# Side-chain changes in a minibinder against a Roadblock/LAMTOR2 protein

The site on this Roadblock/LAMTOR2 domain-containing protein from Methanobacterium mixes hydrophobic side chains, contributed by helices and strands, with charged and polar groups. A binder has to cover the nonpolar surface without crowding it or stranding the polar groups without partners. All structures and effects described here are computed, and none has been confirmed by experiment.

Target sequence: MKPISEQINEVLQQMEYKSDILESYVIRKDGLIMTSSNPHVKNHMIAAMAASLINIGEKTLNDIGKDNLEKVLIKGEKLQIVIMGSSTVALVCAVESTANLGMVFLKMKRAVEKIFQIIKDAYID

Starting minibinder, 86 residues: MTPEELDRLVDVAIRDLRSNGNSPRRERFIRRIEKLYESARTDPEGLQQFADALLAMMISGLVSAEAAREFQEFLAAVERYFRRRA

The predicted pose of the binder on its target:
């Protein structure tokens, strides 16, 4: 059976295949990086920065309107960073600035679902 | 990997899981850790399955940040172990 980290890496690679998504990472919301689409690159700075943005967004929404964070979008001139949170983890994607964000969000949601399915299968045994 | 490191990590994992109450989900992970502990000491496949269980706990949000940091240090060591022996 393939290691869980390899299975998750493959989910990320398939999400990126023939899409506007350039790089992706799975992080814990406390700043620990779990996996990346390129297994030879672990960008701890991106993970820490994303966790900080999630914490700020979650606190702001909760304090202002008792709302929950769904996404953080950072739009640059050439790149966009999309952060999609789940319970304890978040999926972080670097995408092209011209990307169709609706399609990016859909692909990210499906990837998160696949990741949690892999985890379910691991602990049901 | 040393038996002492594995023993300590098992204690960390079980203690952290139990400190958050007794749920069916947490109990399944405790049983899986206990089941894999013996094979993880001697069998590379068992060690990989143990590491996978720890990673699953981290992603599922079942363990504290403190335990997750301990797990991550161990997972890095396991990764280095398999890289050097593959």

The binder's third helix lies against target Pro3, Ile4, Ser5, Met34, Phe116 and Ile119. Its fourth helix meets the region around target Arg28 and Leu32, and its second reaches target Tyr123. Every change is made in the binder, and each mutant is built from and compared with the running best, initially the starting design.

## R32H

Binder Arg32, in the second helix, has no consistent contact with the target. Replacing it with histidine leaves predicted affinity essentially level. His32 rests against target Tyr123, but this ring contact apparently adds little, and the change is not kept.

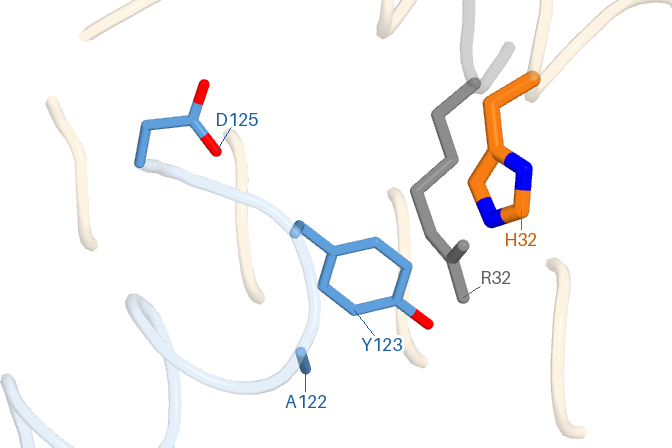
R32H near target Ala122, Tyr123 and Asp125, with the old side chain in gray, the new one in orange and target residues in blue. In every panel, a dashed line is a polar contact in that particular model; the description keeps to bonds found in a majority of the models.

## F29M + D52L

Binder Phe29 leans on target Tyr123, while Asp52 in the third helix touches target Pro3 and Ile4 and hydrogen-bonds to the Ile4 backbone. The mutant is predicted to bind far worse and is discarded. It has no reliable binding geometry. Leucine's side chain cannot accept a hydrogen bond and methionine lacks a ring, so either change could be responsible.

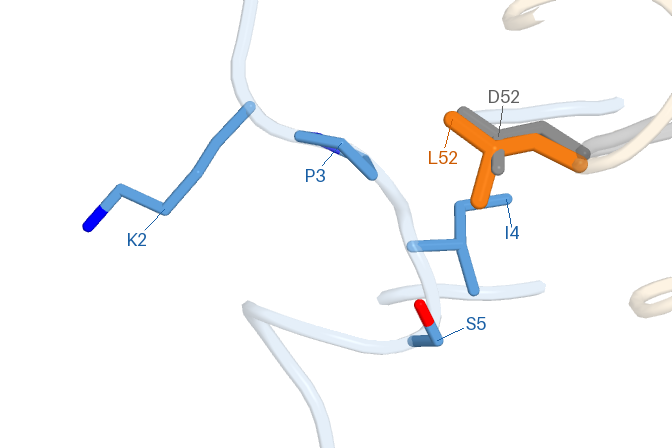
D52L beside target Lys2, Pro3, Ile4 and Ser5, with the mutant laid onto the earlier pose.

## F29D + G61Q

This mutant replaces binder Phe29, the partner of target Tyr123, and loop residue Gly61, which grazes target Arg28 and Thr88. Predicted affinity falls sharply, and the pair is dropped. The binder's placement becomes uncertain. Aspartate is a poor substitute for an aromatic contact, and glutamine may crowd the loop.

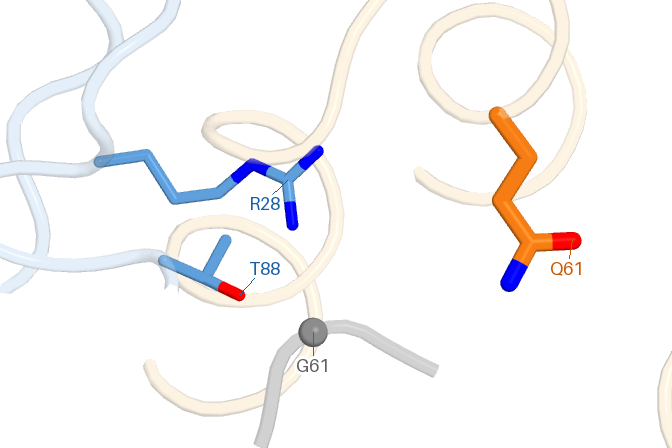
G61Q near target Arg28 and Thr88, with the mutant superimposed on the earlier pose.

## R69L

Binder Arg69, in the fourth helix, lies against target Leu32. With leucine here, the design is predicted to bind about as well, and the starting design stays. Leu69 only brushes Leu32, while binder Met58 loses its packing with target Arg28 and binder Glu79 its salt bridge to target Lys42. Those contacts seem to matter little here.

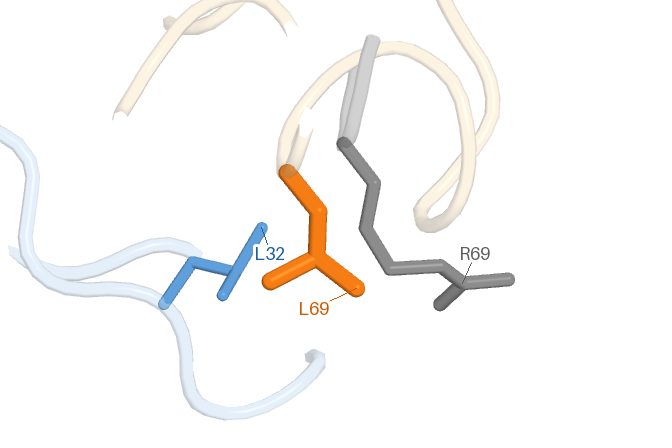
R69L next to target Leu32.

## D52E + I59V

Binder Asp52 bonds to the backbone of target Ile4, and binder Ile59 sits among target Met34, Phe116 and Ile119. Lengthening the first and shortening the second gives a large predicted loss, so neither is kept. No dependable complex emerges. Glutamate may overshoot the backbone, or valine may underfill the hydrophobic patch.

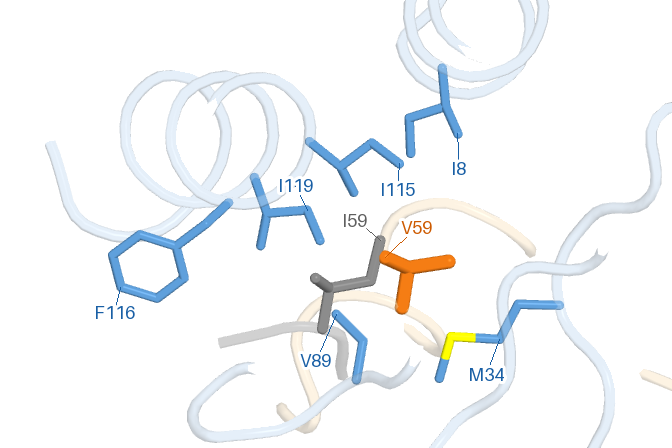
I59V among target Ile8, Met34, Val89, Ile115, Phe116 and Ile119.

## Q48M + A56M

In the binder's third helix, Gln48 touches target Pro3 and Ala56 touches target Ile119. The double methionine mutant is expected to be a much weaker binder and is set aside. Its position on the target is unresolved. Alanine already reaches the surface, so Met56 may be too bulky, although Met48 could also contribute.

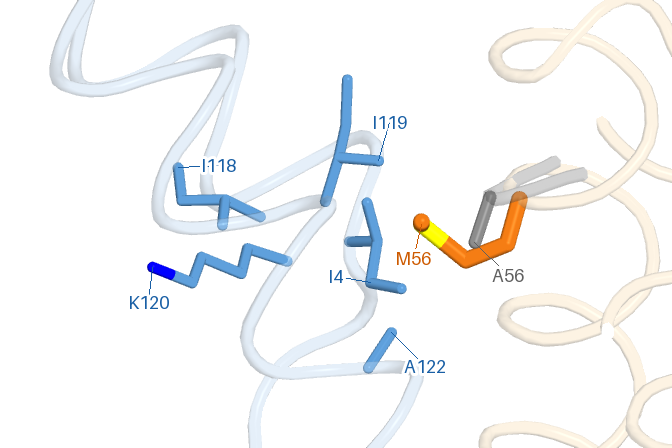
A56M near target Ile4, Ile118, Ile119, Lys120 and Ala122.

## A68Y + E79L

In the binder's fourth helix, Ala68 meets target Arg28 and Glu79 forms a salt bridge with target Lys42. The changes bring a steep predicted loss and are dropped. The mutant has no well-defined pose. Since R69L loses the same salt bridge without evident cost, crowding by Tyr68 is a plausible but untested explanation.

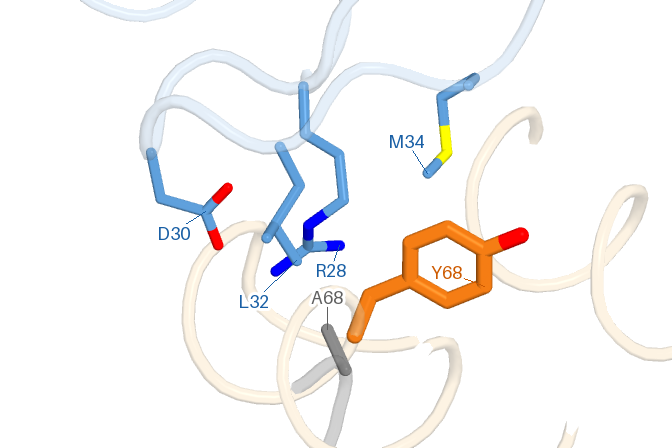
A68Y near target Arg28, Asp30, Leu32 and Met34, with the mutant laid onto the earlier pose.

## Q48M + M58F

Binder Gln48 contacts target Pro3. Binder Met58, late in the third helix, lies against target Arg28 and Met34, and its backbone hydrogen-bonds to Arg28. Predicted affinity drops heavily, leaving the starting design in place. The complex is again uncertain. A rigid ring may fit poorly beside Arg28, but Q48M, shared with an earlier mutant, cannot be excluded.

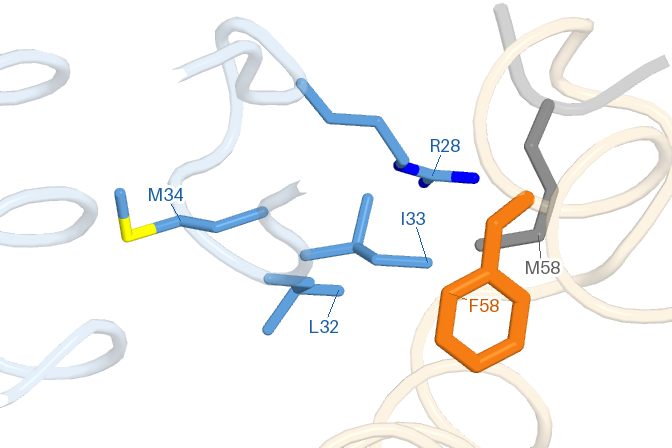
M58F beside target Arg28, Leu32, Ile33 and Met34.

## M58L

Here binder Met58, the neighbor of target Arg28 and Met34, changes alone. The leucine mutant is predicted to bind worse and is not retained. It cannot be placed with confidence. Leucine is similarly hydrophobic but branched, which suggests that room is limited at this position.

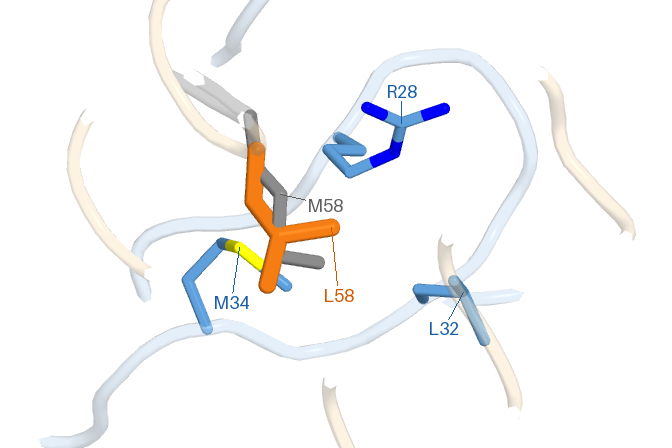
M58L beside target Arg28, Leu32 and Met34.

## S60L

Binder Ser60, at the end of the third helix, makes only glancing contact with target Thr88 and Ile119. Leucine gives a predicted gain, and this mutant becomes the running best. Leu60 settles against target Phe116 and Ile119, probably burying nonpolar surface that the small, polar serine leaves uncovered.

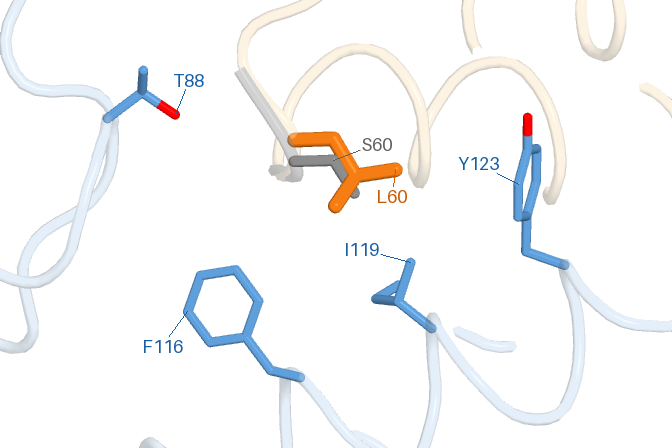
S60L near target Thr88, Phe116, Ile119 and Tyr123.

## R28K + L60V

The binder's own Arg28, in the second helix, grazes target Tyr123, while its Leu60 covers target Phe116 and Ile119. The mutant is expected to be a weaker binder, so the S60L design stands. Lys28 forms a salt bridge with target Asp125, and Val60 touches Ile119 but no longer Phe116. Valine's shorter reach is a likely cause, though it is not tested alone.

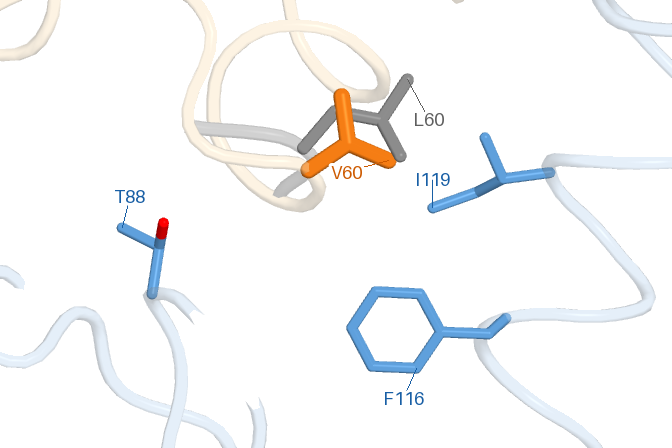
L60V near target Thr88, Phe116 and Ile119.

## A53V + M58G

Binder Ala53, in the third helix, has no lasting target contact, whereas Met58 touches target Arg28 and Met34. Predicted affinity rises greatly, and both changes join S60L in the running best.

Val53 meets target Tyr123, and Gly58 keeps the backbone hydrogen bond to target Arg28. New hydrogen bonds link binder Arg32 to the backbone of target Tyr123, binder Gln48 to target Ser5, and binder Asp52 to the Ser5 backbone. Removing bulk at position 58 may let the helix seat better, consistent with the predicted losses for leucine and phenylalanine there. Valine may contribute as well, and neither change can be credited alone.

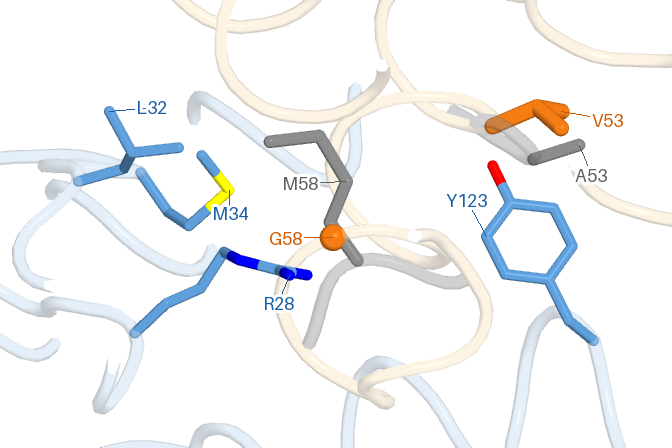
M58G and A53V with target Arg28, Leu32, Met34 and Tyr123.

## E70A

Binder Glu70, in the fourth helix, makes no regular contact with the target. Alanine produces a predicted loss and is not adopted. Ala70 is equally out of contact, so the interface does not explain the result.

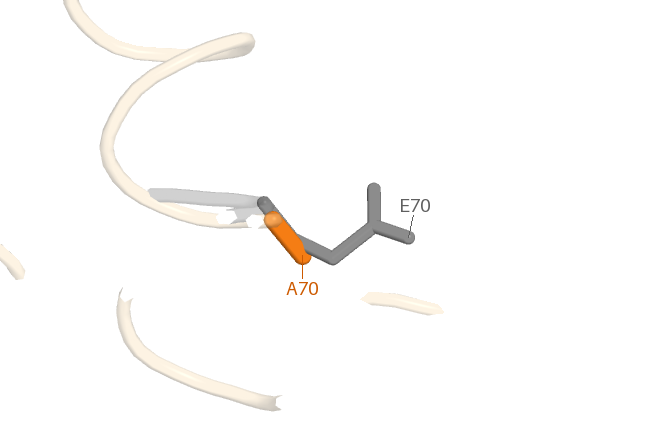
E70A, with no target residue close enough to draw.

## A56L + A68E

Binder Ala56 now touches both Ile119 and Tyr123 of the target, and Ala68 adjoins target Arg28. This mutant is predicted to bind much worse and is discarded. No trustworthy arrangement is found, even though glutamate could in principle pair with arginine. As with Met56 and Tyr68, lack of space may be the problem at either position.

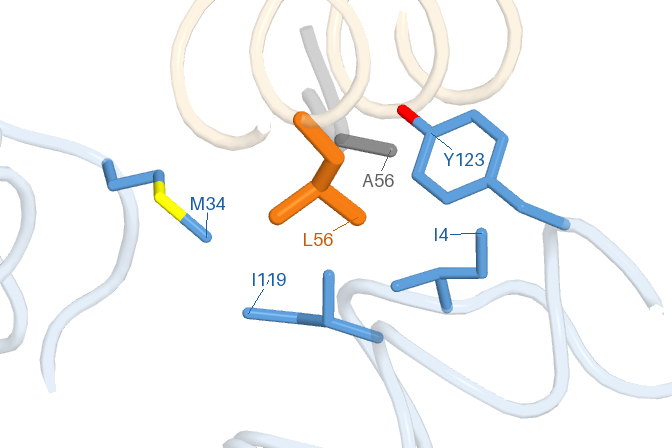
A56L near target Ile4, Met34, Ile119 and Tyr123.

## N20Q + R32H

Binder Asn20, in the first helix, has no persistent target contact. Binder Arg32 now lies along target Tyr123 and hydrogen-bonds to its backbone. The result is a large predicted loss, and the running best is unchanged. The mutant's pose is unreliable. R32H is neutral in the starting design, but here it replaces a bonded arginine, which may explain the difference. An effect of Gln20 remains possible.

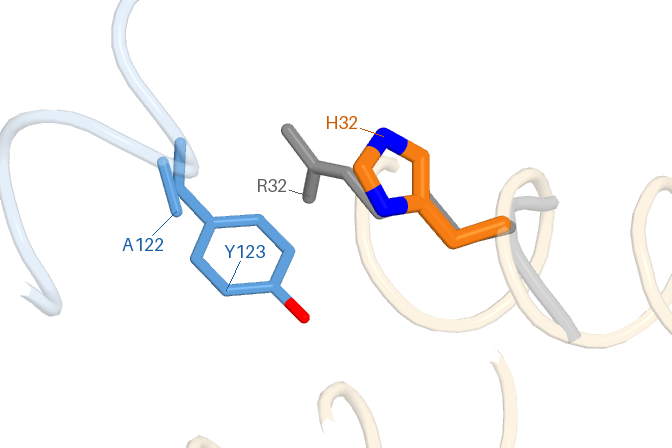
R32H beside target Ala122 and Tyr123.

## R84E

Binder Arg84, late in the fourth helix, does not steadily touch the target. Reversing its charge makes no appreciable difference to predicted affinity, and the change is not carried forward. Glu84 also stays clear of the target, which probably accounts for the tolerance.

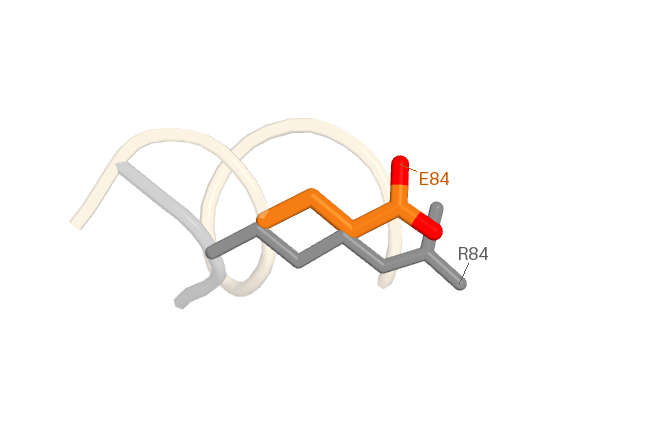
R84E, with no target residue within drawing range.

## F82L

Binder Phe82, in the same helix, likewise lacks a regular target partner. The leucine mutant is expected to bind about equally well, and phenylalanine stays. Leu82 gains no contact, suggesting that the interface does not depend on this ring.

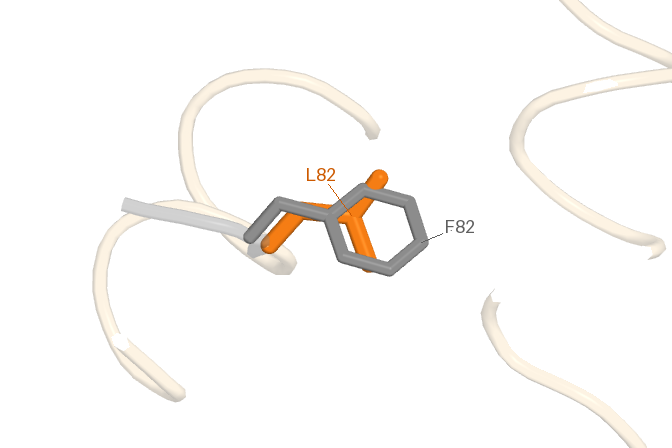
F82L, with no target residue near enough to show.

## I59L

Binder Ile59 is now surrounded by target Val26, Met34, Val89, Phe116 and Ile119, and its backbone hydrogen-bonds to target Thr88. With leucine, predicted affinity falls steeply, so isoleucine is retained. Leu59 keeps the hydrogen bond but loses Val26 and Phe116. Binder Ala56 also parts from target Ile119, and binder Arg69 from target Leu32. Because the two side chains are isomers, the pocket appears to select for shape.

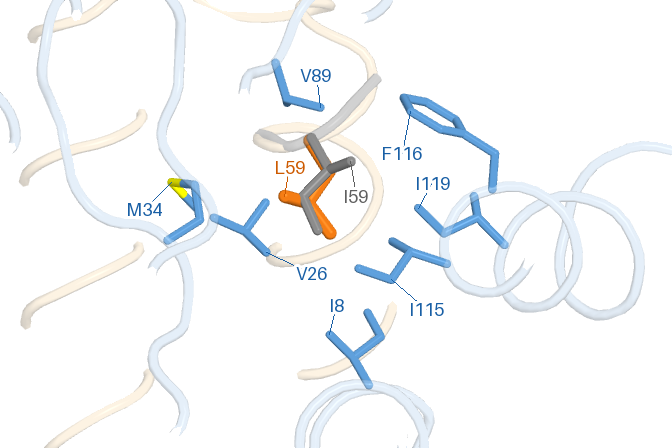
I59L among target Ile8, Val26, Met34, Val89, Ile115, Phe116 and Ile119.

## F29R + R69Q

Binder Phe29 rests on target Tyr123, and binder Arg69 on target Leu32. The mutant is expected to be a far weaker binder and is not kept. Arg29 touches and hydrogen-bonds to Tyr123, and Gln69 still meets Leu32. Binder Arg32 gains a bond to the backbone of target Ala122, and binder Leu55 and Met57 gain contacts with target Ile4 and Tyr123, respectively. However, binder Gln48 and Asp52 lose their hydrogen bonds to target Ser5. The binder seems to shift at the expense of that polar anchor. The earlier tolerance of R69L points toward Arg29 without proving it responsible.

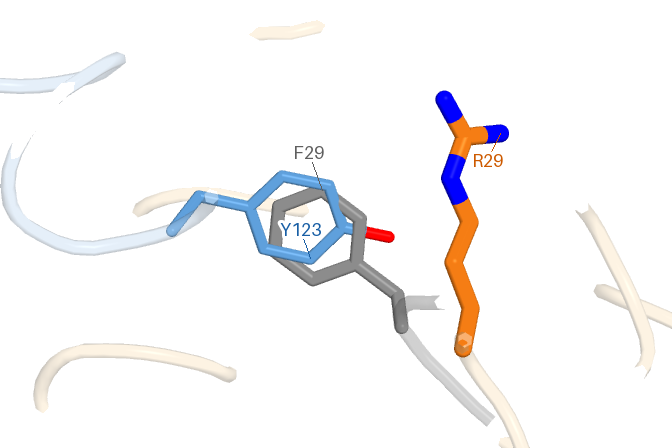
F29R beside target Tyr123, with the old binder laid onto the new pose.

## What the target wants from a binder

The overall best design carries A53V + M58G + S60L. It has a confidently modelled interface and is predicted to bind far better than the starting design.

Final sequence: MTPEELDRLVDVAIRDLRSNGNSPRRERFIRRIEKLYESARTDPEGLQQFADVLLAMGILGLVSAEAAREFQEFLAAVERYFRRRA

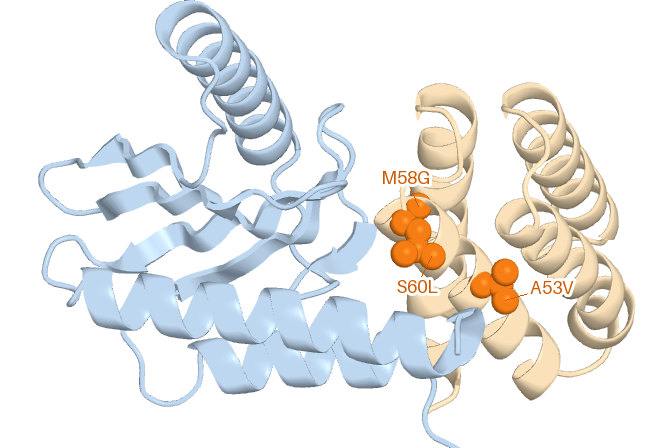
The final complex, with the target in pale blue, the binder in pale orange and the side chains that differ from the start as orange spheres.

The predictions favor a closely fitted third helix. Binder position 59 calls for isoleucine in the pocket formed by target Val26, Met34, Val89, Phe116 and Ile119. Position 60 benefits from a hydrophobic side chain long enough to reach target Phe116, as leucine does. These are the clearest preferences, since each rests on a single change. Glycine at 58, bonded through its backbone to target Arg28, is favored in combination with valine at 53 against target Tyr123.

Around this core, binder Gln48 and Asp52 supply hydrogen bonds at target Ile4 and Ser5, while binder Phe29 and Arg32 engage target Tyr123. The predictions favor keeping these residues, along with small alanines at 56 and 68, although that evidence comes from paired changes.

They disfavor leucine at 58 or 59, added bulk where the binder already lies close, and new contacts gained at the cost of the bonds to target Ser5. The changes tried at binder positions 69, 82 and 84 have little predicted effect on their own, but the unexplained loss with E70A shows that a position without target contacts is not always free to vary.